The target is a bacterial sugar epimerase.

Target sequence: MSGPRLIPGGLHRDARGEVRFVNDFGLEGVDRFYAVSPATVGEVRGWVGHLREAKWFFVTRGVIEVGVVRPKVWGQVSANDEIQRFRLDADHPAILEVPPGHYTGSVARTGGAILLVFSTGKMADAKTDDFRMPSVAWEISE

Starting nanobody, numbered sequentially along the chain like the target: QVQLVESGGGLVQAGGSLRLSCAASGSIISDYDSGWYRQAPGKQRELVAAIDVSGRIVYADSVKGRFTLSRDNAKNTVYLQMNSLKPEDTAVYYCNVNRYRLYWGQGTQVTVSS

Predicted complex (target, then binder):
Amino acid sequence: MSGPRLIPGGLHRDARGEVRFVNDFGLEGVDRFYAVSPATVGEVRGWVGHLREAKWFFVTRGVIEVGVVRPKVWGQVSANDEIQRFRLDADHPAILEVPPGHYTGSVARTGGAILLVFSTGKMADAKTDDFRMPSVAWEISE
Amino acid sequence: QVQLVESGGGLVQAGGSLRLSCAASGSIISDYDSGWYRQAPGKQRELVAAIDVSGRIVYADSVKGRFTLSRDNAKNTVYLQMNSLKPEDTAVYYCNVNRYRLYWGQGTQVTVSS
Repeated sequence: MSGPRLIPGGLHRDARGEVRFVNDFGLEGVDRFYAVSPATVGEVRGWVGHLREAKWFFVTRGVIEVGVVRPKVWGQVSANDEIQRFRLDADHPAILEVPPGHYTGSVARTGGAILLVFSTGKMADAKTDDFRMPSVAWEISE
Repeated sequence: QVQLVESGGGLVQAGGSLRLSCAASGSIISDYDSGWYRQAPGKQRELVAAIDVSGRIVYADSVKGRFTLSRDNAKNTVYLQMNSLKPEDTAVYYCNVNRYRLYWGQGTQVTVSS
């Protein structure tokens, strides 16, 4: 597992409402999840990295852009670090799968956006696998 | 609204020093992550140094040991002390702050002659 990838889904809409689904995501290895409701458009949340934990990102409302970085040296910023950018849009449902060994950052592009985050690993291990970098360490814009 | 004013750029000989300042208004700078980026002509903008609200600082590989980032909360200012300057440090230097959105300064030119 070398890099992040999108698992596409779909949207069904009728008089009763909407169903967003990603049938090719079978929740394999997921131990927990949480929801993020960003307070403001344009403020970067991040960067959070994991060496053992994998994550899956799913936007249920609005638009959130996610940056994914596999730094050349863990815990450092290098000039040649590549930033992969993914636009997660509730109107085009998809799961973004992020393997271990990456930092992630996000920025809401619409108000009221909601991001679900699924992850591997037990809560007891979470504190020893929680690596932080300043939110300005890598640039998500464009 | 946050406003950022950079100062301290200029022309300096290789091996010299400069101190860049980024004064913030409209918000308390210690409440937000901030950093310095630089952009040389024809190149992508790159991180130089960043500090988070807890005071953790990271540096780009190319400037470690030569540049020092600091924050003066009383003056609401972030500083970049640049020592042992090299011609490849020539760039426009921008500060930024992540508060409500990502804000950027207008930039200050640093030119290092050989």

All structures and changes in binding described here are computational predictions, not measurements.

The first candidate changes binder V to E at position 58 and Y to L at position 100. This variant is predicted to lose much of its affinity. In the starting design, V58 in CDR2 rests against target M133 and P134, and the backbone of Y100 in CDR3 hydrogen-bonds to target T40 and E43. The variant has no reliable pose. A charge beside methionine and proline may be costly, but either edit could be responsible.

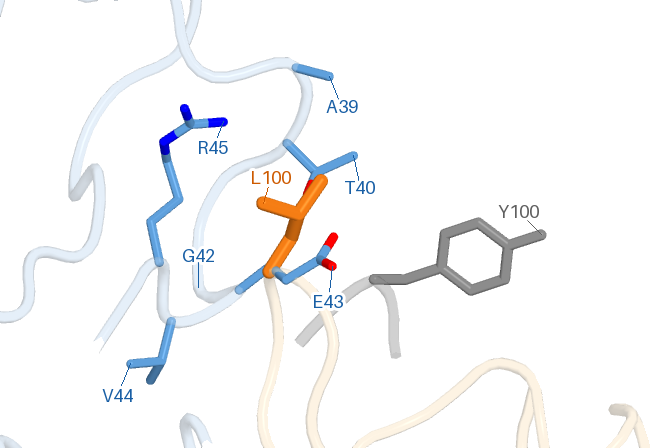
Y to L at binder position 100, overlaid on the earlier pose near target T40, G42, E43 and V44, with the old side chain gray, the new one orange and target residues blue. Only one of the repeated predictions is pictured each time, with dashes for its possible hydrogen bonds; the text follows the consensus of the predictions, so the two can differ.

The next candidate carries D to F at position 52 and Y to W at position 59, both in CDR2. The predicted effect on affinity is strongly detrimental. Binder D52 lies against target P134, while Y59 only grazes target V77. Both replacements are larger and may crowd the interface, although no dependable pose emerges to show this.

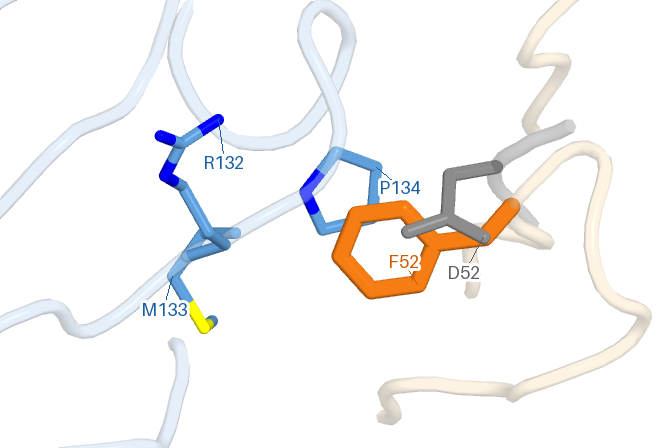
D to F at binder position 52, with target R132, M133 and P134.

Given D to L at position 52 and N to R at position 98, the variant is expected to fall far short of the running best in binding. Binder N98 in CDR3 bridges separate target loops, hydrogen-bonding to S135 and to the backbone of V44, which it also lies against. Arginine may be too long for that role, and leucine changes the contact with target P134. The complex cannot be placed with confidence.

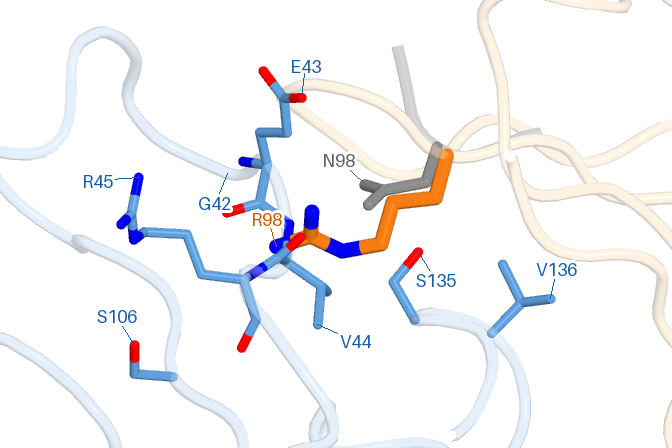
N to R at binder position 98, overlaid on the earlier pose near target V44, S135 and V136.

Another candidate combines A to R at position 50, Y to R at 59, N to A at 98 and L to F at 102. It is predicted to bind far more weakly than the running best, and its pose is unresolved. Alanine cannot make the side-chain hydrogen bonds of binder N98, and arginine puts bulk and charge where A50 meets target P134. Binder L102 bonds to target G42 through the main chain, so the effect of phenylalanine is harder to anticipate.

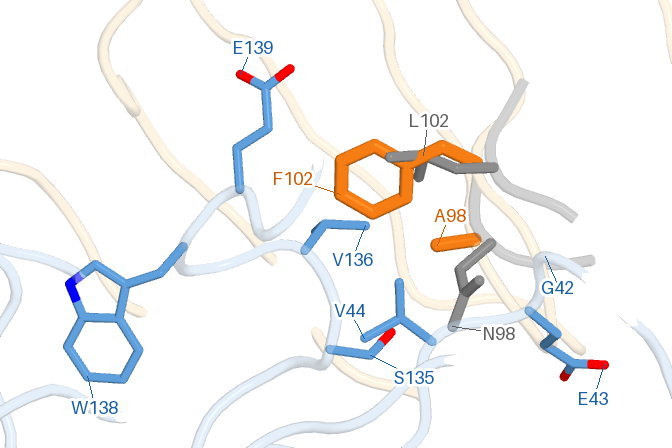
L to F at binder position 102 and N to A at 98, overlaid on the earlier pose near target G42, V44, S135 and V136.

With N to S at position 96 alone, the modelled grip on the target is much looser than before. Binder N96, at the base of CDR3, sits against target V136, and shortening it leaves no trustworthy pose. Serine is also polar, so the reach or shape of asparagine probably matters here, either for covering V136 or for supporting the binder's own loop.

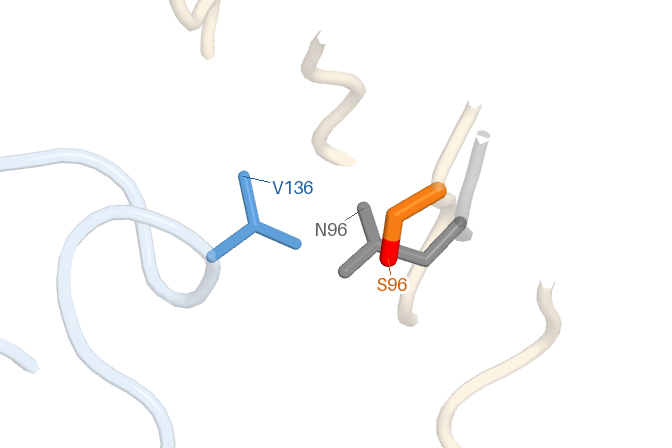
N to S at binder position 96, with target V136.

The next candidate has D to R at position 33, S to R at 34, N to Y at 96 and Y to L at 100. The binder is predicted to engage the target far less readily. Binder D33 in CDR1 hydrogen-bonds to both the side chain and backbone of target S135, while S34 brushes V136. Large residues at 33, 34 and 96 could overfill this region, and arginine cannot accept hydrogen bonds as aspartate does. With no settled pose, these explanations remain tentative.

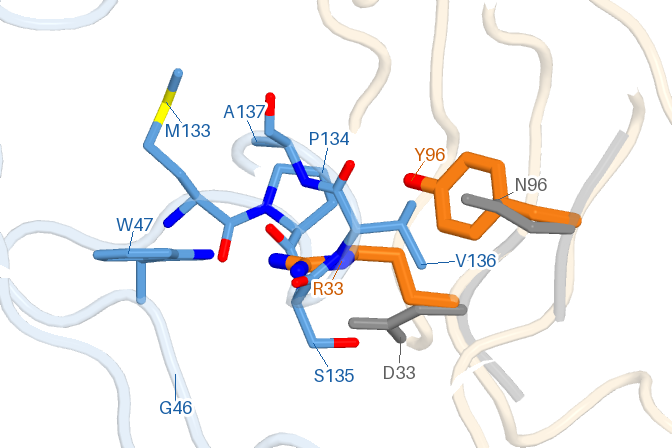
D to R at binder position 33 and N to Y at 96, overlaid on the earlier pose near target P134, S135 and V136.

The variant with R to F at position 56 and Y to N at position 100 is predicted to gain affinity. Binder R56 in CDR2 only skims target R132, M133 and P134, whereas F56 settles against P134. An aromatic ring suits a proline surface, and the edit also removes a positive charge near R132. Binder N100 makes a main-chain hydrogen bond with target E43, though the bond from position 100 to T40 and that from L102 to G42 are lost. Neither edit is isolated, and both are carried forward in the new running best.

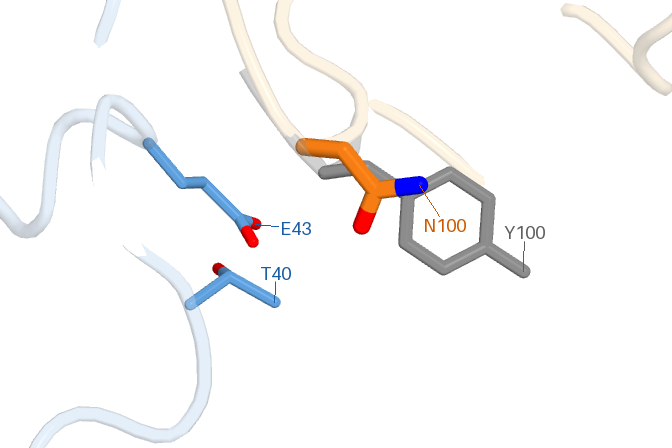
Y to N at binder position 100, with target T40 and E43.

The following candidate makes D to E at position 33 and Y to F at position 59. The computed effect on affinity is strongly detrimental. Binder E33 keeps the hydrogen bonds to target S135 and adds contact with P134, while F59 grazes target V77 just as tyrosine does. The contacts do not explain the loss, and chemically conservative edits are evidently not always safe.

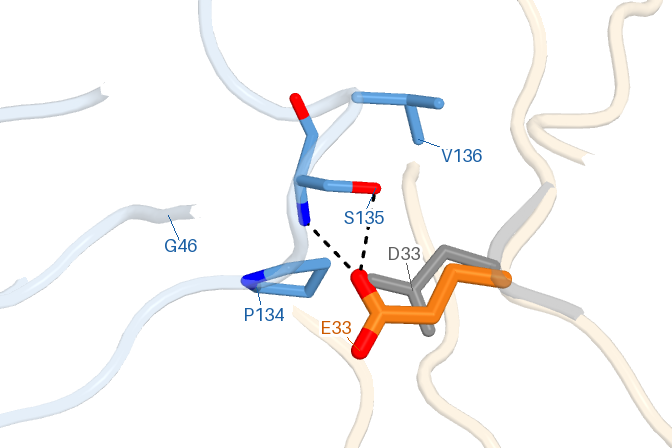
D to E at binder position 33, with target G46, P134, S135 and V136.

Given G to I at position 35 and N to S at position 98, binding is expected to fall well below that of the running best, by a large margin. Binder G35 in CDR1 lies just within reach of target V136, perhaps leaving little room for a branched side chain. Serine may be too short to link target V44 and S135 as N98 does. As with the other replacements of N98, no reliable pose forms, but each comes with additional edits.

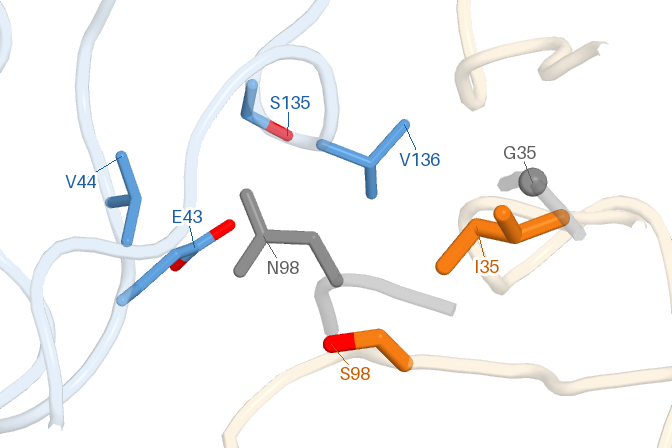
N to S at binder position 98 and G to I at 35, with target E43, V44, S135 and V136.

A further candidate combines S to A at position 34, F to L at 56, R to L at 101 and L to Y at 102. It is predicted to bind far more weakly than the running best. Binder L56 contacts target R132 in place of P134, while positions 34 and 101 remain marginal. Binder Y102 reaches target V44, V136 and E139 and hydrogen-bonds to the backbone of S135. Elsewhere, binder D33 gains contact with V136 and N100 with T40, but framework Y37 no longer rests on E139. Losing the ring against P134 may contribute to the decline.

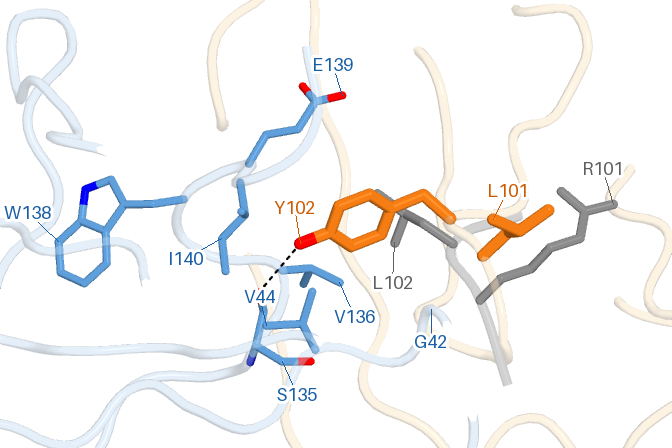
L to Y at binder position 102 and R to L at 101, with target G42, V44, S135, V136 and E139.

With L to A at position 102, the predicted grip is looser than before. In the running best, binder L102 touches target G42 and V136 only lightly, and alanine makes no consistent contact at all. Even this peripheral leucine appears to provide useful nonpolar cover that a methyl group cannot supply.

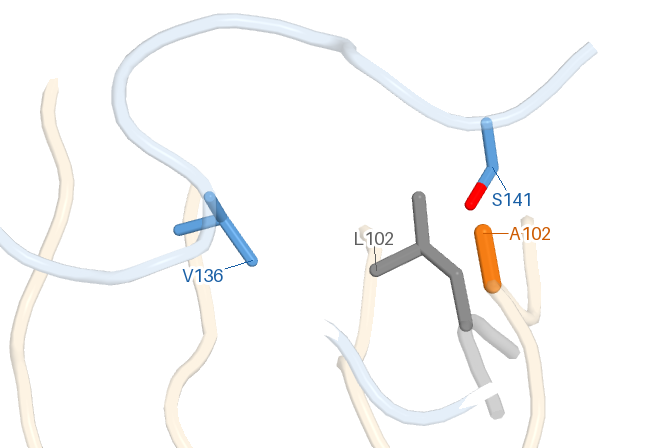
L to A at binder position 102, with target V136 and S141.

The next edit is L to I at position 102, and the binder is now expected to engage the target more readily. Binder I102 nestles against target V44, replacing the glancing contacts of leucine, although binder Y37 loses its side-on contact with E139. Isoleucine has the same size but branches closer to the backbone, which plausibly gives a better fit against the valine. This variant becomes the running best.

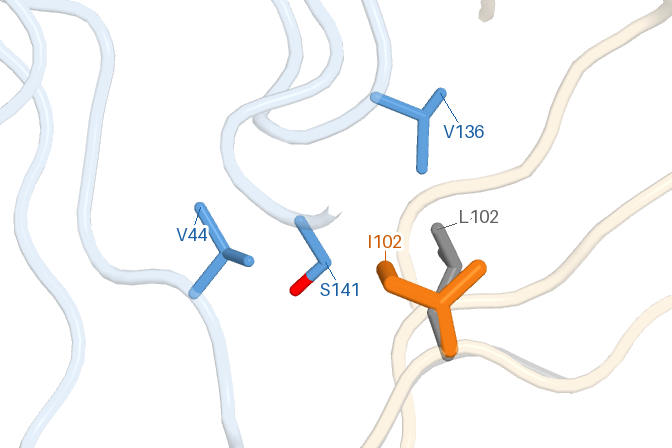
L to I at binder position 102, with target V44, V136 and S141.

The variant with I to V at position 28 is predicted to keep roughly the affinity of the running best. Neither residue at this CDR1 position makes steady contact with the target. The main-chain bond between binder N100 and target E43, which comes and goes among the models, reappears without a clear benefit. The edit is not retained.

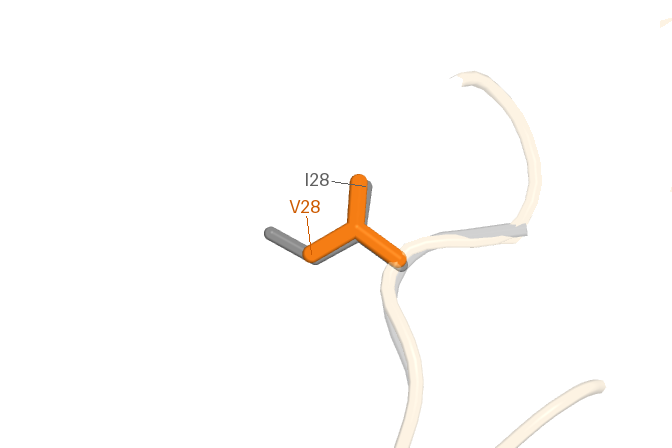
I to V at binder position 28, with no target residue near enough to be drawn.

For I to Y at position 102, the predicted effect on affinity is detrimental. Tyrosine keeps the contact with target V44, extends to V136, E139 and S141, and hydrogen-bonds to the backbone of S135. However, binder D33 lies less closely against S135. Binder Y37 trades its hydrogen bond to the backbone of target A137 for one to that of E139, and rests on E139 again. The larger ring seems to disturb neighboring interactions by more than its added contacts repay.

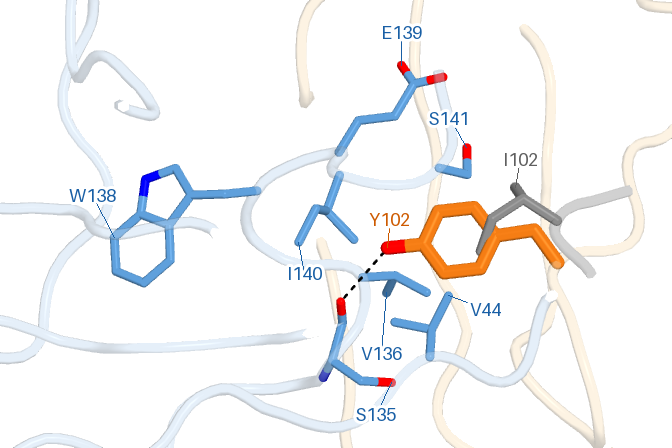
I to Y at binder position 102, with target V44, S135, V136, E139 and S141.

Given A to M at position 50, N to L at 96, N to H at 100 and I to R at 102, the variant is expected to fall far short of the running best in binding. No credible pose is obtained. The edits enlarge the binder residue facing target P134, remove the amide beside V136 and put a charge where isoleucine meets V44. Binder N100 only skirts target T40 through E43. No single cause can be assigned.

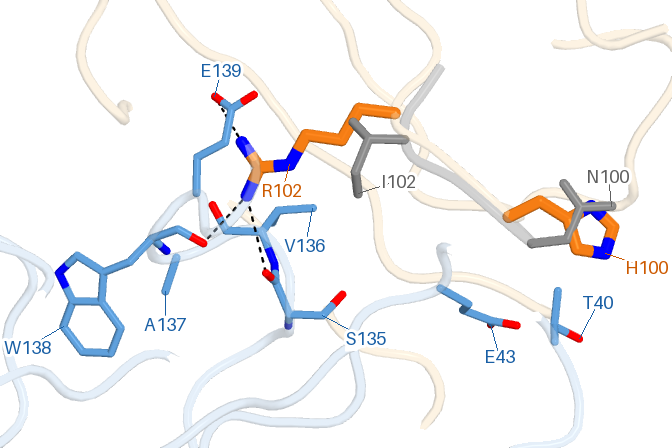
I to R at binder position 102 and N to H at 100, with target T40, E43, S135, V136 and E139.

The candidate with N to P at position 100 is predicted to bind more weakly than the running best. Proline rests on target T40, which asparagine only brushes, and binder Y37 regains contact with E139. However, binder N98 no longer lies against target V44. Proline restricts the backbone and lacks an amide hydrogen, so it may distort CDR3 or hinder main-chain bonding to target E43.

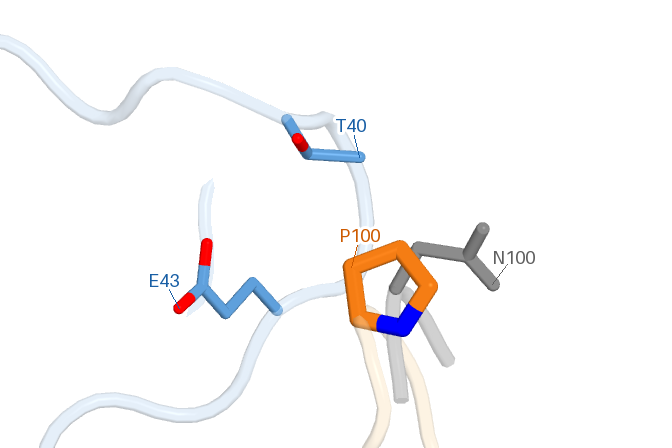
N to P at binder position 100, with target T40 and E43.

With I to V at position 28, Y to S at 32, R to Y at 99 and N to R at 100, the modelled grip is tighter than before. Binder R100 forms the main-chain hydrogen bond with target E43, and its positive charge may suit that acidic neighbor, although no salt bridge is seen. Positions 28, 32 and 99 make no steady target contact before or after, and framework D61 loses its contacts with target V77 and S78. The edit at 28 is about neutral alone, but the gain cannot be apportioned among the group. All are carried forward.

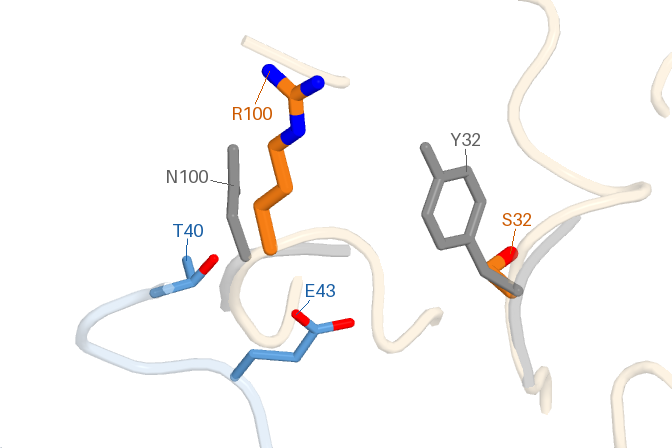
N to R at binder position 100 and Y to S at 32, with target T40 and E43.

This variant is the best design overall, with a confidently modelled interface and far stronger predicted binding than the start. It differs from the start by V28, S32, F56, Y99, R100 and I102.

Final sequence: QVQLVESGGGLVQAGGSLRLSCAASGSVISDSDSGWYRQAPGKQRELVAAIDVSGFIVYADSVKGRFTLSRDNAKNTVYLQMNSLKPEDTAVYYCNVNYRRIYWGQGTQVTVSS

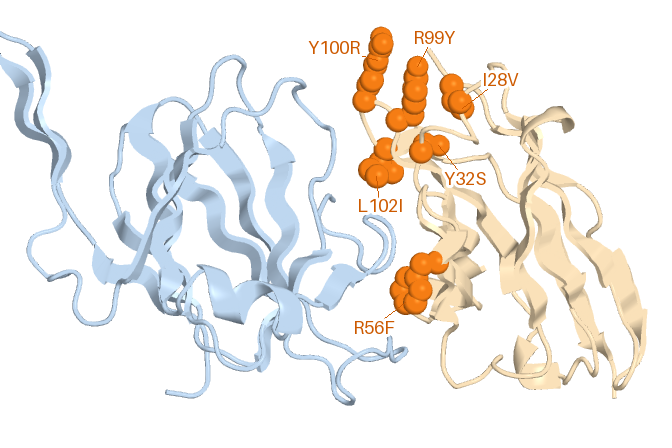
The final complex, with the target pale blue, the binder pale orange and side chains that differ from the start as orange spheres.

The predictions favor a binder that holds the target's M133 to E139 stretch together with its G42 to V44 loop. Binder A50, D52, F56 and V58 surround target P134, and an aromatic ring at 56 appears suitable. Short hydrogen-bonding side chains serve the center, with binder D33 on target S135, N96 against V136, and N98 linking S135 to V44. The framework also contributes, though it is untested by edits. Binder Y37 bonds to the backbone of target V136 and A137, L47 covers V77 and A137, and R45 forms a salt bridge with E139, against which W104 also rests.

In CDR3, the models prefer isoleucine at 102 against target V44, and a residue at 100, such as arginine, that permits main-chain bonding to target E43. Edits tested alone argue against serine at 96, proline at 100, and alanine or tyrosine at 102. Replacing binder residues 33, 35, 50, 52, 58, 59 or 98 also looks risky, although that evidence comes only from combined edits. Overall, the predictions favor preserving the polar center and refining the fit at its edges over simply adding contacts.